Designing a minibinder against a Fusarium SnoaL-like protein

The target is a SnoaL-like domain-containing protein from the Fusarium sambucinum species complex.

Target sequence: MSQTTSKAGEFRSLYQKYIESFNTRDFEVMKSFYASPVNVMDKRQEPDDIIAMCKYLLESFPDWKGEVRHIVIEGDYMTVHFKDSGTHQGEFRGYQATGRKVETTEVSLYHVVDGKFAEVWPLVDFDTVVEQIK

Starting binder sequence: SASLAELLKDNWYALLPVVLAIVRRVAASDTDDDDAAEREFDRDFRALFGGSLRRVYRHFRREVRERRRARRARRRAR

Computed backbone of the complex, before any changes:
Amino acid sequence: MSQTTSKAGEFRSLYQKYIESFNTRDFEVMKSFYASPVNVMDKRQEPDDIIAMCKYLLESFPDWKGEVRHIVIEGDYMTVHFKDSGTHQGEFRGYQATGRKVETTEVSLYHVVDGKFAEVWPLVDFDTVVEQIK
Amino acid sequence: SASLAELLKDNWYALLPVVLAIVRRVAASDTDDDDAAEREFDRDFRALFGGSLRRVYRHFRREVRERRRARRARRRAR
Repeated sequence: MSQTTSKAGEFRSLYQKYIESFNTRDFEVMKSFYASPVNVMDKRQEPDDIIAMCKYLLESFPDWKGEVRHIVIEGDYMTVHFKDSGTHQGEFRGYQATGRKVETTEVSLYHVVDGKFAEVWPLVDFDTVVEQIK
Repeated sequence: SASLAELLKDNWYALLPVVLAIVRRVAASDTDDDDAAEREFDRDFRALFGGSLRRVYRHFRREVRERRRARRARRRAR
């Protein structure tokens, strides 16, 4: 069967459901997309750890959102390019809330195994965020 | 010279795997006493960071509490 076309369509559909769960703050659904355990930046973690980090970020930028720009799929790997944005409404890296809007780039790589994210390398350019709130 | 708190403020995320390991261990503790579990988190976090990184501390202490509540809810549903 058209494995490459079907797989790519499946990964895109999977990701759209995933990012919608983040955008609606449905964390039980969001964590269900991850394997347990899951490797994050080559370290063994659990889906709850990923959610805890999302919640930490949302304390500083409650309206944080990711706009998917490009998805590149090769085999069982998916790279997602985002434009991320938010408003600085809580302490972040020592800087108290400024009310400023921030915008940055994220490139995240996912290894998809049995329909779940088994490995993720989430690379968000937080240095650019810090430059905007200094 | 920069204080330890200031150095960790800029670089605490490099120690995130350690913080998460503490959270996982304390949240999975067999004690039924949630206050004792939170005090264990407090001790281990303070050993690493002293009184610094108050928002990181509050966030992950809350995470311990939430994980333990979720475990109890699953046990009651059985």

All structures and binding effects described here are inferred by computation, and none has been observed experimentally.

Step 1 makes two edits to the starting binder, Arg46Glu in helix 3 and Val56Ile in helix 4. The variant is predicted to bind more weakly, so the start remains the working design. Arg46 has no steady contact, while Val56 rests against target Tyr56. The variant has no reliable modelled pose, so the charge reversal and the added bulk cannot be judged separately.

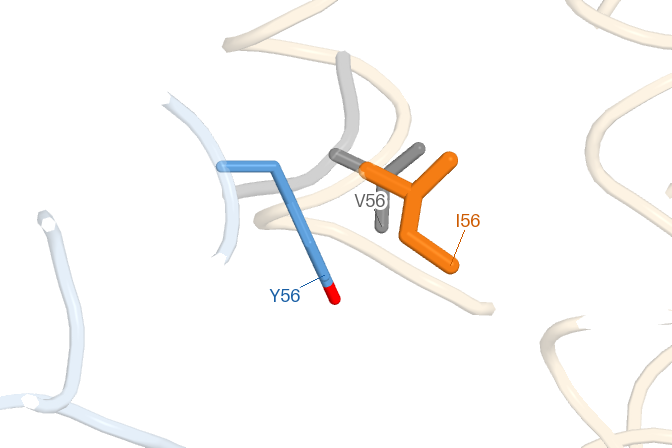
Val56Ile beside target Tyr56, with the old side chain in gray, the new one in orange and target residues in blue. Here and below, any dashes link polar atoms that lie close in one sampled model; the text counts only contacts that most of the models share.

Step 2 pairs Glu63Lys with Arg67Tyr, both in helix 4. Predicted binding is weaker, and the pair is dropped. Glu63 lies against target Ala52, and Arg67 forms a hydrogen bond to the backbone of target Asp48 and a salt bridge with Asp49. The variant cannot be placed confidently, but losing the positive charge beside those aspartates is a plausible cost.

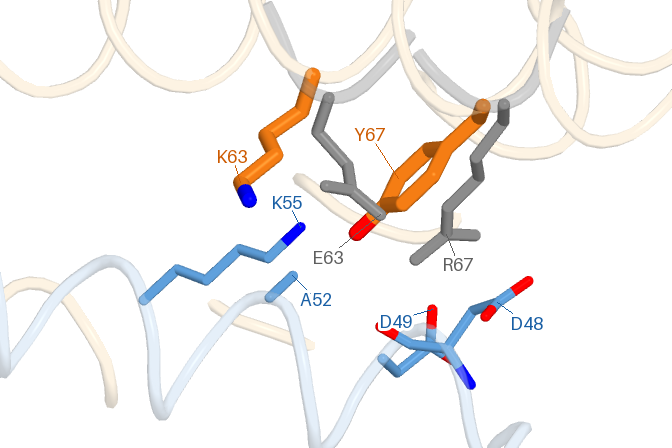
Arg67Tyr and Glu63Lys, laid onto the earlier pose, with target Asp48, Asp49, Ala52 and Lys55.

Step 3 combines Tyr13Ile in helix 2 with Glu63Leu. This variant is also predicted to bind more weakly and is set aside. The edits replace an aromatic ring against target Arg93 and an acid against target Ala52 with aliphatic groups. With no dependable pose, it is unclear which matters.

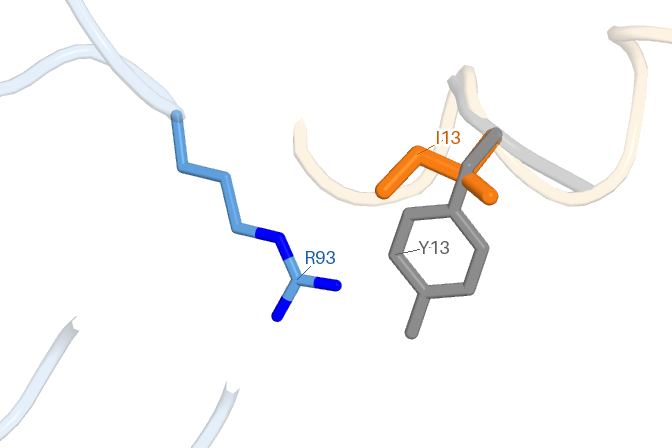
Tyr13Ile, laid onto the earlier pose, with target Arg93.

Step 4 introduces Trp12Tyr and Arg24Leu in helix 2. The prediction is weaker binding, and neither is kept. Trp12 leans on target Tyr56, and Arg24 pairs with target Asp49. The new arrangement is uncertain, but leucine cannot form that salt bridge, which may explain part of the loss.

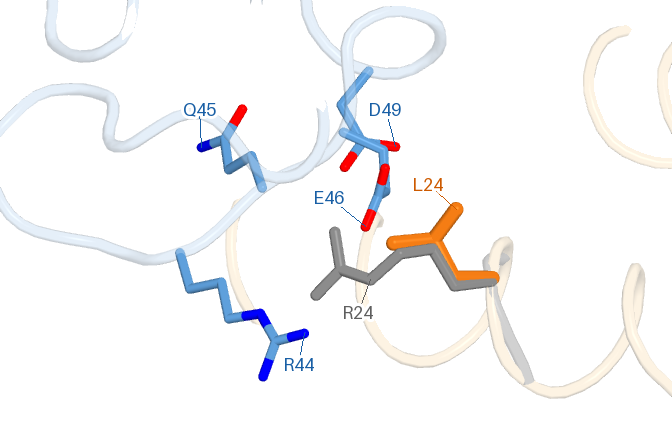
Arg24Leu, laid onto the earlier pose, near target Arg44, Gln45, Glu46 and Asp49.

Step 5 makes the single edit Lys9Ile in helix 1. It is predicted to bind about as tightly, and the working design stays as it is. Lysine touches Arg93 and Gly94 in a target loop, while isoleucine keeps only the Arg93 contact. The positive charge seems dispensable here.

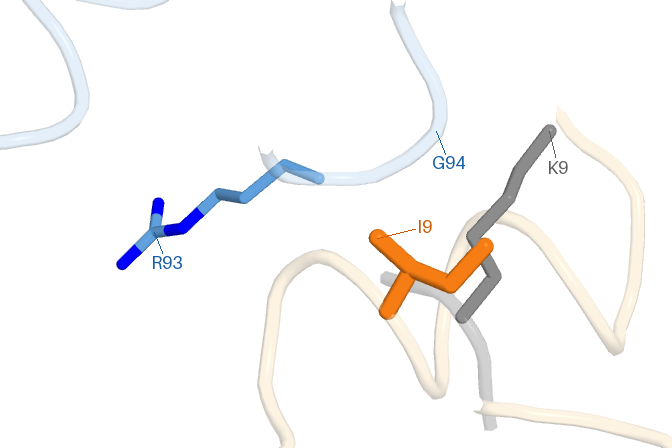
Lys9Ile beside target Arg93 and Gly94.

Step 6 tests Arg55Ser in helix 4. Alone, it is predicted to weaken binding, so arginine stays. Arg55 forms salt bridges with target Glu59 and Glu91 and hydrogen bonds with Tyr56, Ser60 and the backbone of Glu91. Serine is short and uncharged, and probably cannot span this network from a target helix to the neighboring loop. No convincing pose emerges for it.

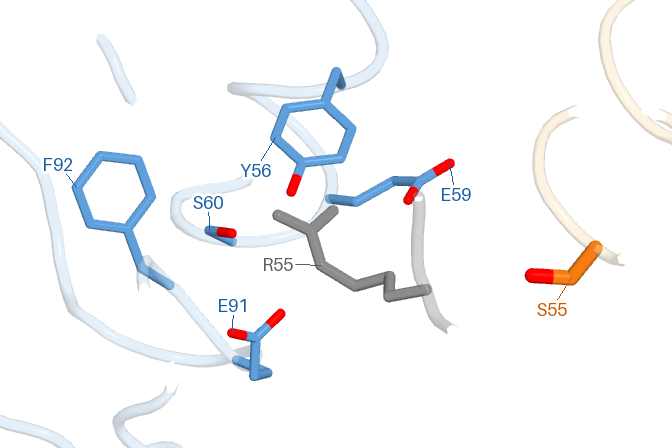
Arg55Ser, laid onto the earlier pose, with target Tyr56, Glu59, Ser60, Glu91 and Phe92.

Step 7 brings Tyr13Phe and Ala21Glu into helix 2. The variant is predicted to bind more tightly and becomes the working design. Without its hydroxyl, the ring at position 13 only grazes target Arg93, and position 21 has no steady contact before or after. These contacts do not explain the gain, and neither edit can be credited alone.

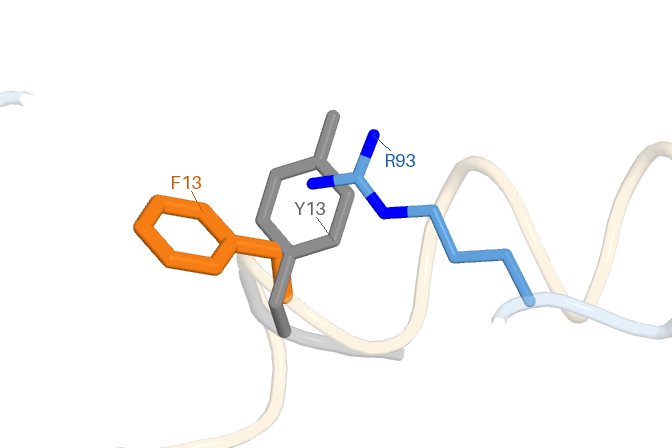
Tyr13Phe beside target Arg93.

Step 8 makes Arg67Trp in helix 4. Predicted binding is far weaker, and the edit is rejected. Tryptophan is bulky and neutral, so it cannot replace arginine's charge beside target Asp48 and Asp49, and the complex no longer models reliably. Together with the tyrosine of step 2, this suggests that an aromatic ring is a poor substitute at this acidic patch.

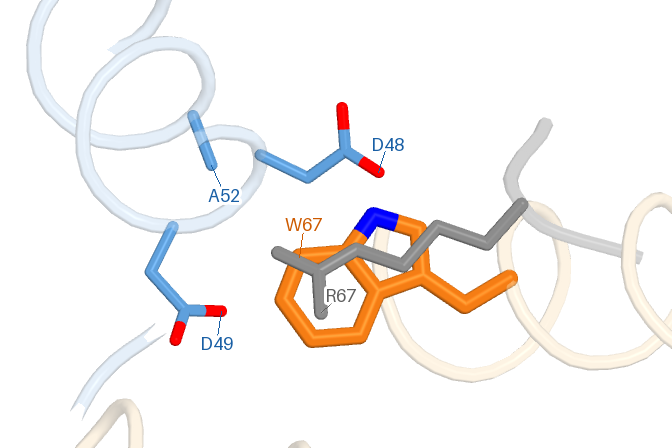
Arg67Trp near target Asp48, Asp49 and Ala52.

Step 9 joins Leu20Ala and Arg24Trp in helix 2. The pair is predicted to bind much more weakly and is discarded. Both original residues meet target Asp49, Leu20 by packing and Arg24 by a salt bridge. The variant's pose is unresolved, and either the shorter side chain or the missing charge could be responsible.

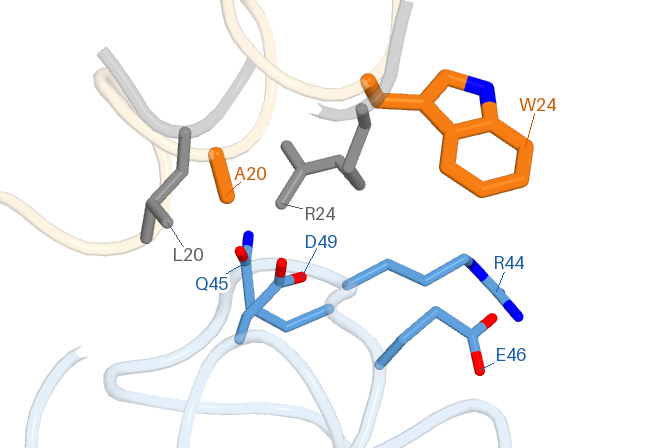
Arg24Trp and Leu20Ala near target Arg44, Gln45, Glu46 and Asp49.

Step 10 makes Pro17Ala, within helix 2. Binding is predicted to be tighter, and this becomes the working design. Proline only brushes target Lys43, and alanine adds just light contact with Gln45 and Met53. More changes elsewhere: binder Phe13 gains target Met41 and Pro122, and binder Trp12 trades target Met53 for Phe126, while the salt bridge from binder Glu66 to target Lys55 disappears. Proline disrupts helical hydrogen bonding, so removing it may let the helix settle better against the target.

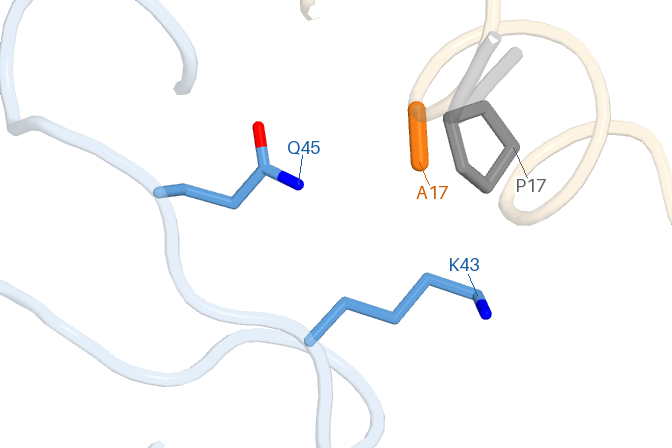
Pro17Ala beside target Lys43 and Gln45.

Step 11 combines Leu16Lys in helix 2 with Arg62Glu in helix 4. Much weaker binding is predicted, and both are dropped. Leu16 sits against target Met53 and Tyr56, and Arg62 forms a salt bridge with target Glu59. There is no trustworthy new pose, but either edit could hurt: one puts a charge on a hydrophobic surface, and the other sets acid against acid.

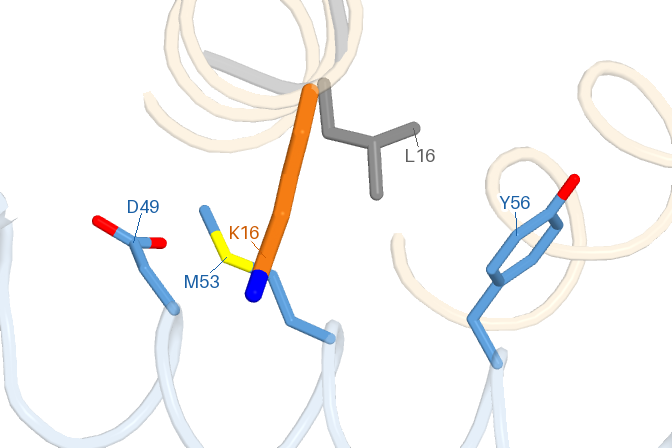
Leu16Lys, laid onto the earlier pose, with target Asp49, Met53 and Tyr56.

Step 12 pairs Arg24Lys in helix 2 with His59Phe in helix 4. Predicted binding is essentially unchanged, so the pair is not adopted. Lysine keeps the hydrogen bond to target Gln45 and the salt bridge with Asp49. Phenylalanine retains histidine's packing against target Lys55, Tyr56 and Glu59 but gives up its hydrogen bonds to Glu59 and the Ala52 backbone. Preserving the charge at one position and a flat ring at the other appears sufficient.

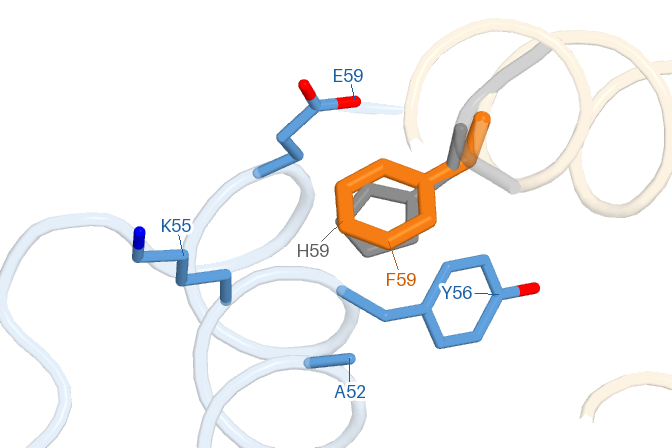
His59Phe with target Ala52, Lys55, Tyr56 and Glu59.

Step 13 makes Trp12Leu and Arg25Lys in helix 2. The result is predicted to bind more tightly and takes over as the working design. Leucine meets target Tyr56 and Phe126 just as tryptophan does, and position 25 remains without a steady contact. Nearby, the backbone of binder Lys9 gains a hydrogen bond to target Arg93, binder Phe13 reaches target Phe126, and binder Ala14 replaces Phe13 against target Met41. The smaller side chain at 12 may allow a closer fit, although its effect is not isolated.

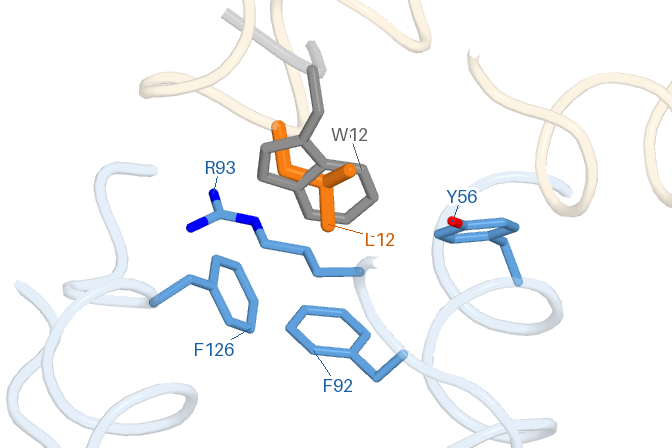
Trp12Leu with target Tyr56, Phe92, Arg93 and Phe126.

Step 14 introduces Leu16Phe and Glu21Ile in helix 2. They are predicted to weaken binding greatly and are not retained. Phenylalanine still touches target Met53 and Tyr56, while isoleucine loses glutamate's faint contact with target Lys43 and Gln45. Binder Lys9, Leu12 and Ala14 lose their links to target Arg93, Tyr56 and Met41, respectively. The larger ring may push this end of the helix away, but the edit at 21 could also contribute.

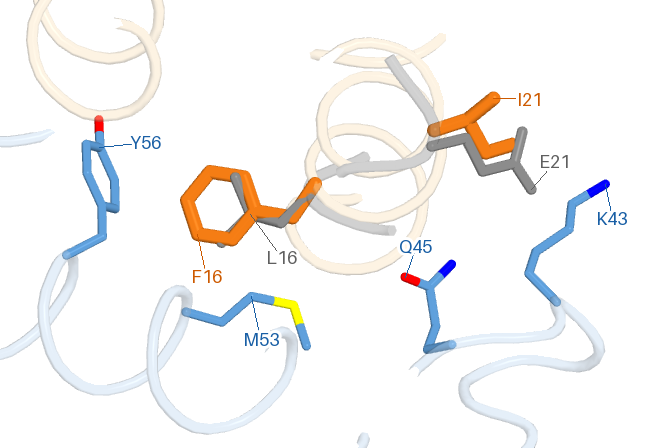
Leu16Phe and Glu21Ile with target Lys43, Gln45, Met53 and Tyr56.

Step 15 applies Arg24Lys and His59Phe to the newer working design. The variant is predicted to bind about equally well, and the working design stands. Lysine preserves the hydrogen bonds to target Gln45 and the Arg44 backbone, along with the Asp49 salt bridge. Phenylalanine keeps the packing at position 59 without the hydrogen bond to target Glu59. Some packing against target Gln45 and Ala52 is lost at little apparent cost.

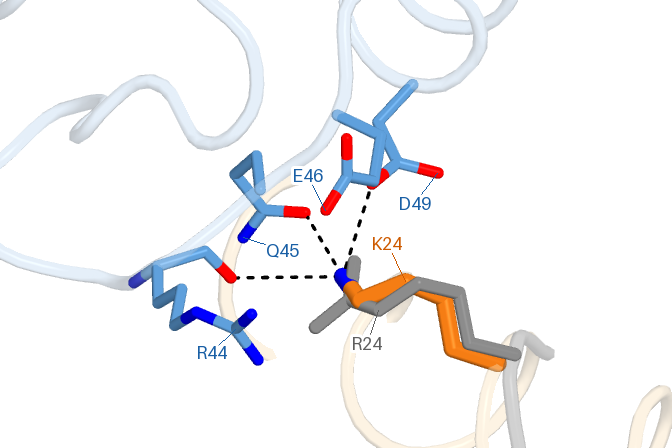
Arg24Lys near target Arg44, Gln45, Glu46 and Asp49.

Step 16 makes Val56Asp in helix 4. It is predicted to bind more weakly, so valine stays. Aspartate still touches target Tyr56 and even adds a hydrogen bond to it. However, binder Arg55 loses its bond to the target Glu91 backbone, and binder Phe60 parts from target Ala52. The new hydrogen bond probably does not repay the cost of drawing a charge out of water.

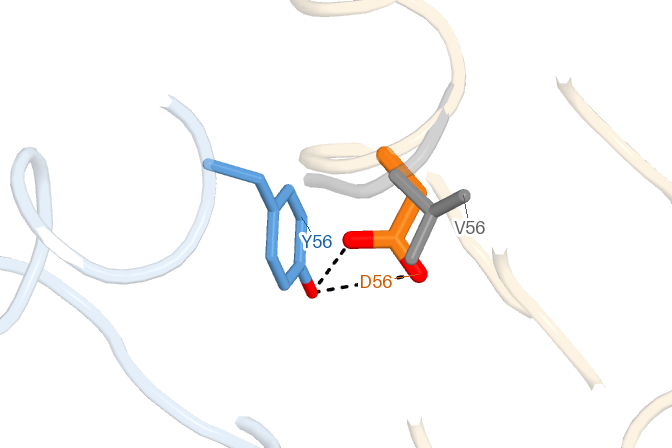
Val56Asp beside target Tyr56.

Step 17 couples Leu12Ser with Arg24Lys in helix 2. The prediction is far weaker binding, and the pair is rejected. No pose is well supported. Since lysine at 24 is tolerated in steps 12 and 15, serine is the likelier cause: it is small and polar, and ill suited to replace leucine against the rings of target Tyr56 and Phe126.

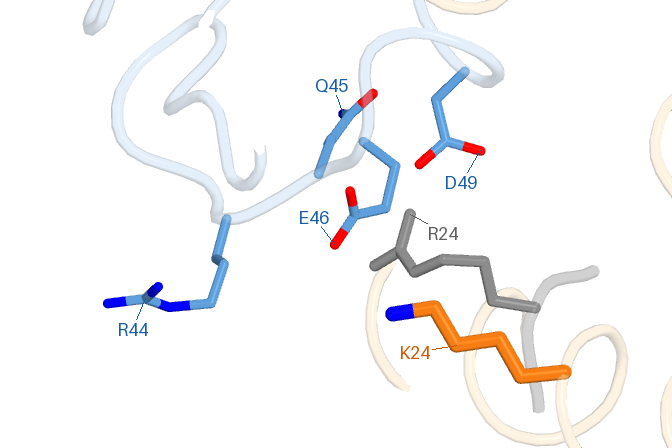
Arg24Lys shown with target Arg44, Gln45, Glu46 and Asp49.

Step 18 makes Ala17Pro and Lys25Arg, restoring two starting residues in helix 2. The variant is predicted to bind more weakly and is not kept. By now Ala17 lies against target Lys43 and Gln45, with a backbone hydrogen bond to Gln45. Proline touches Lys43 and Met53 but loses Gln45, and binder Ala14 and Leu20 leave target Met41 and Ala52. Position 25 has no steady contact either way, so proline is the probable cause, in agreement with step 10.

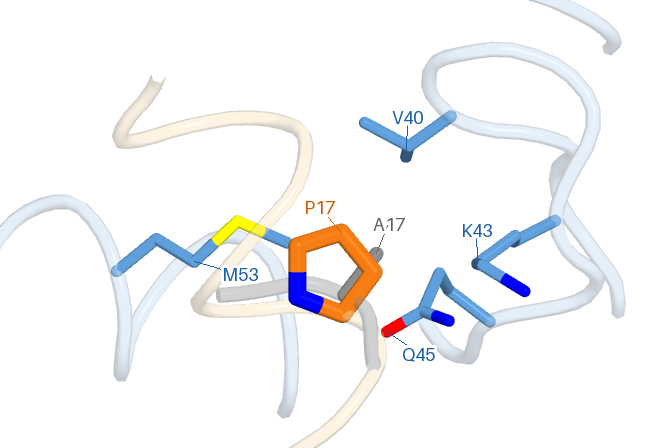
Ala17Pro with target Val40, Lys43, Gln45 and Met53.

The best design overall comes from step 13 and carries Trp12Leu, Tyr13Phe, Pro17Ala, Ala21Glu and Arg25Lys. Its interface is modelled with confidence, and it is predicted to bind far more tightly than the start.

Final binder sequence: SASLAELLKDNLFALLAVVLEIVRKVAASDTDDDDAAEREFDRDFRALFGGSLRRVYRHFRREVRERRRARRARRRAR

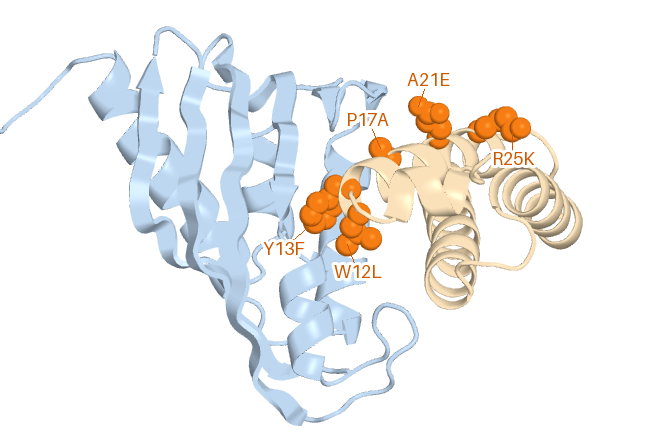
The final complex, with the target in pale blue, the binder in pale orange and side chains that differ from the start as orange spheres.

For this target, the predictions favor a hydrophobic core flanked by positive charges, carried mainly by binder helices 2 and 4. Binder Leu12, Phe13, Leu16, Leu20, Val56 and Phe60 cover a target surface formed by Ala52, Met53, Tyr56, Pro122 and Phe126. Fit seems to matter more than bulk, with leucine favored at 12 and 16, phenylalanine at 13 and valine at 56. Alanine is preferred to proline at 17, where the helix passes the target strand bearing Lys43 and Gln45.

Around that core, the predictions favor arginine at binder positions 55 and 67, facing target Glu59 and Glu91 on one side and Asp49 on the other. Position 24 appears to want arginine or lysine for target Asp49, and Arg62 complements target Glu59. There is more latitude at 9, which accepts isoleucine, and at 59, where phenylalanine is tolerated alongside Lys24.

The clearest things to avoid, by these predictions, are proline at 17, serine at 55, aspartate at 56 and tryptophan at 67. Serine at 12, lysine or phenylalanine at 16, alanine at 20, a neutral side chain at 24 and glutamate at 62 also look unfavorable, though that evidence comes only from paired edits.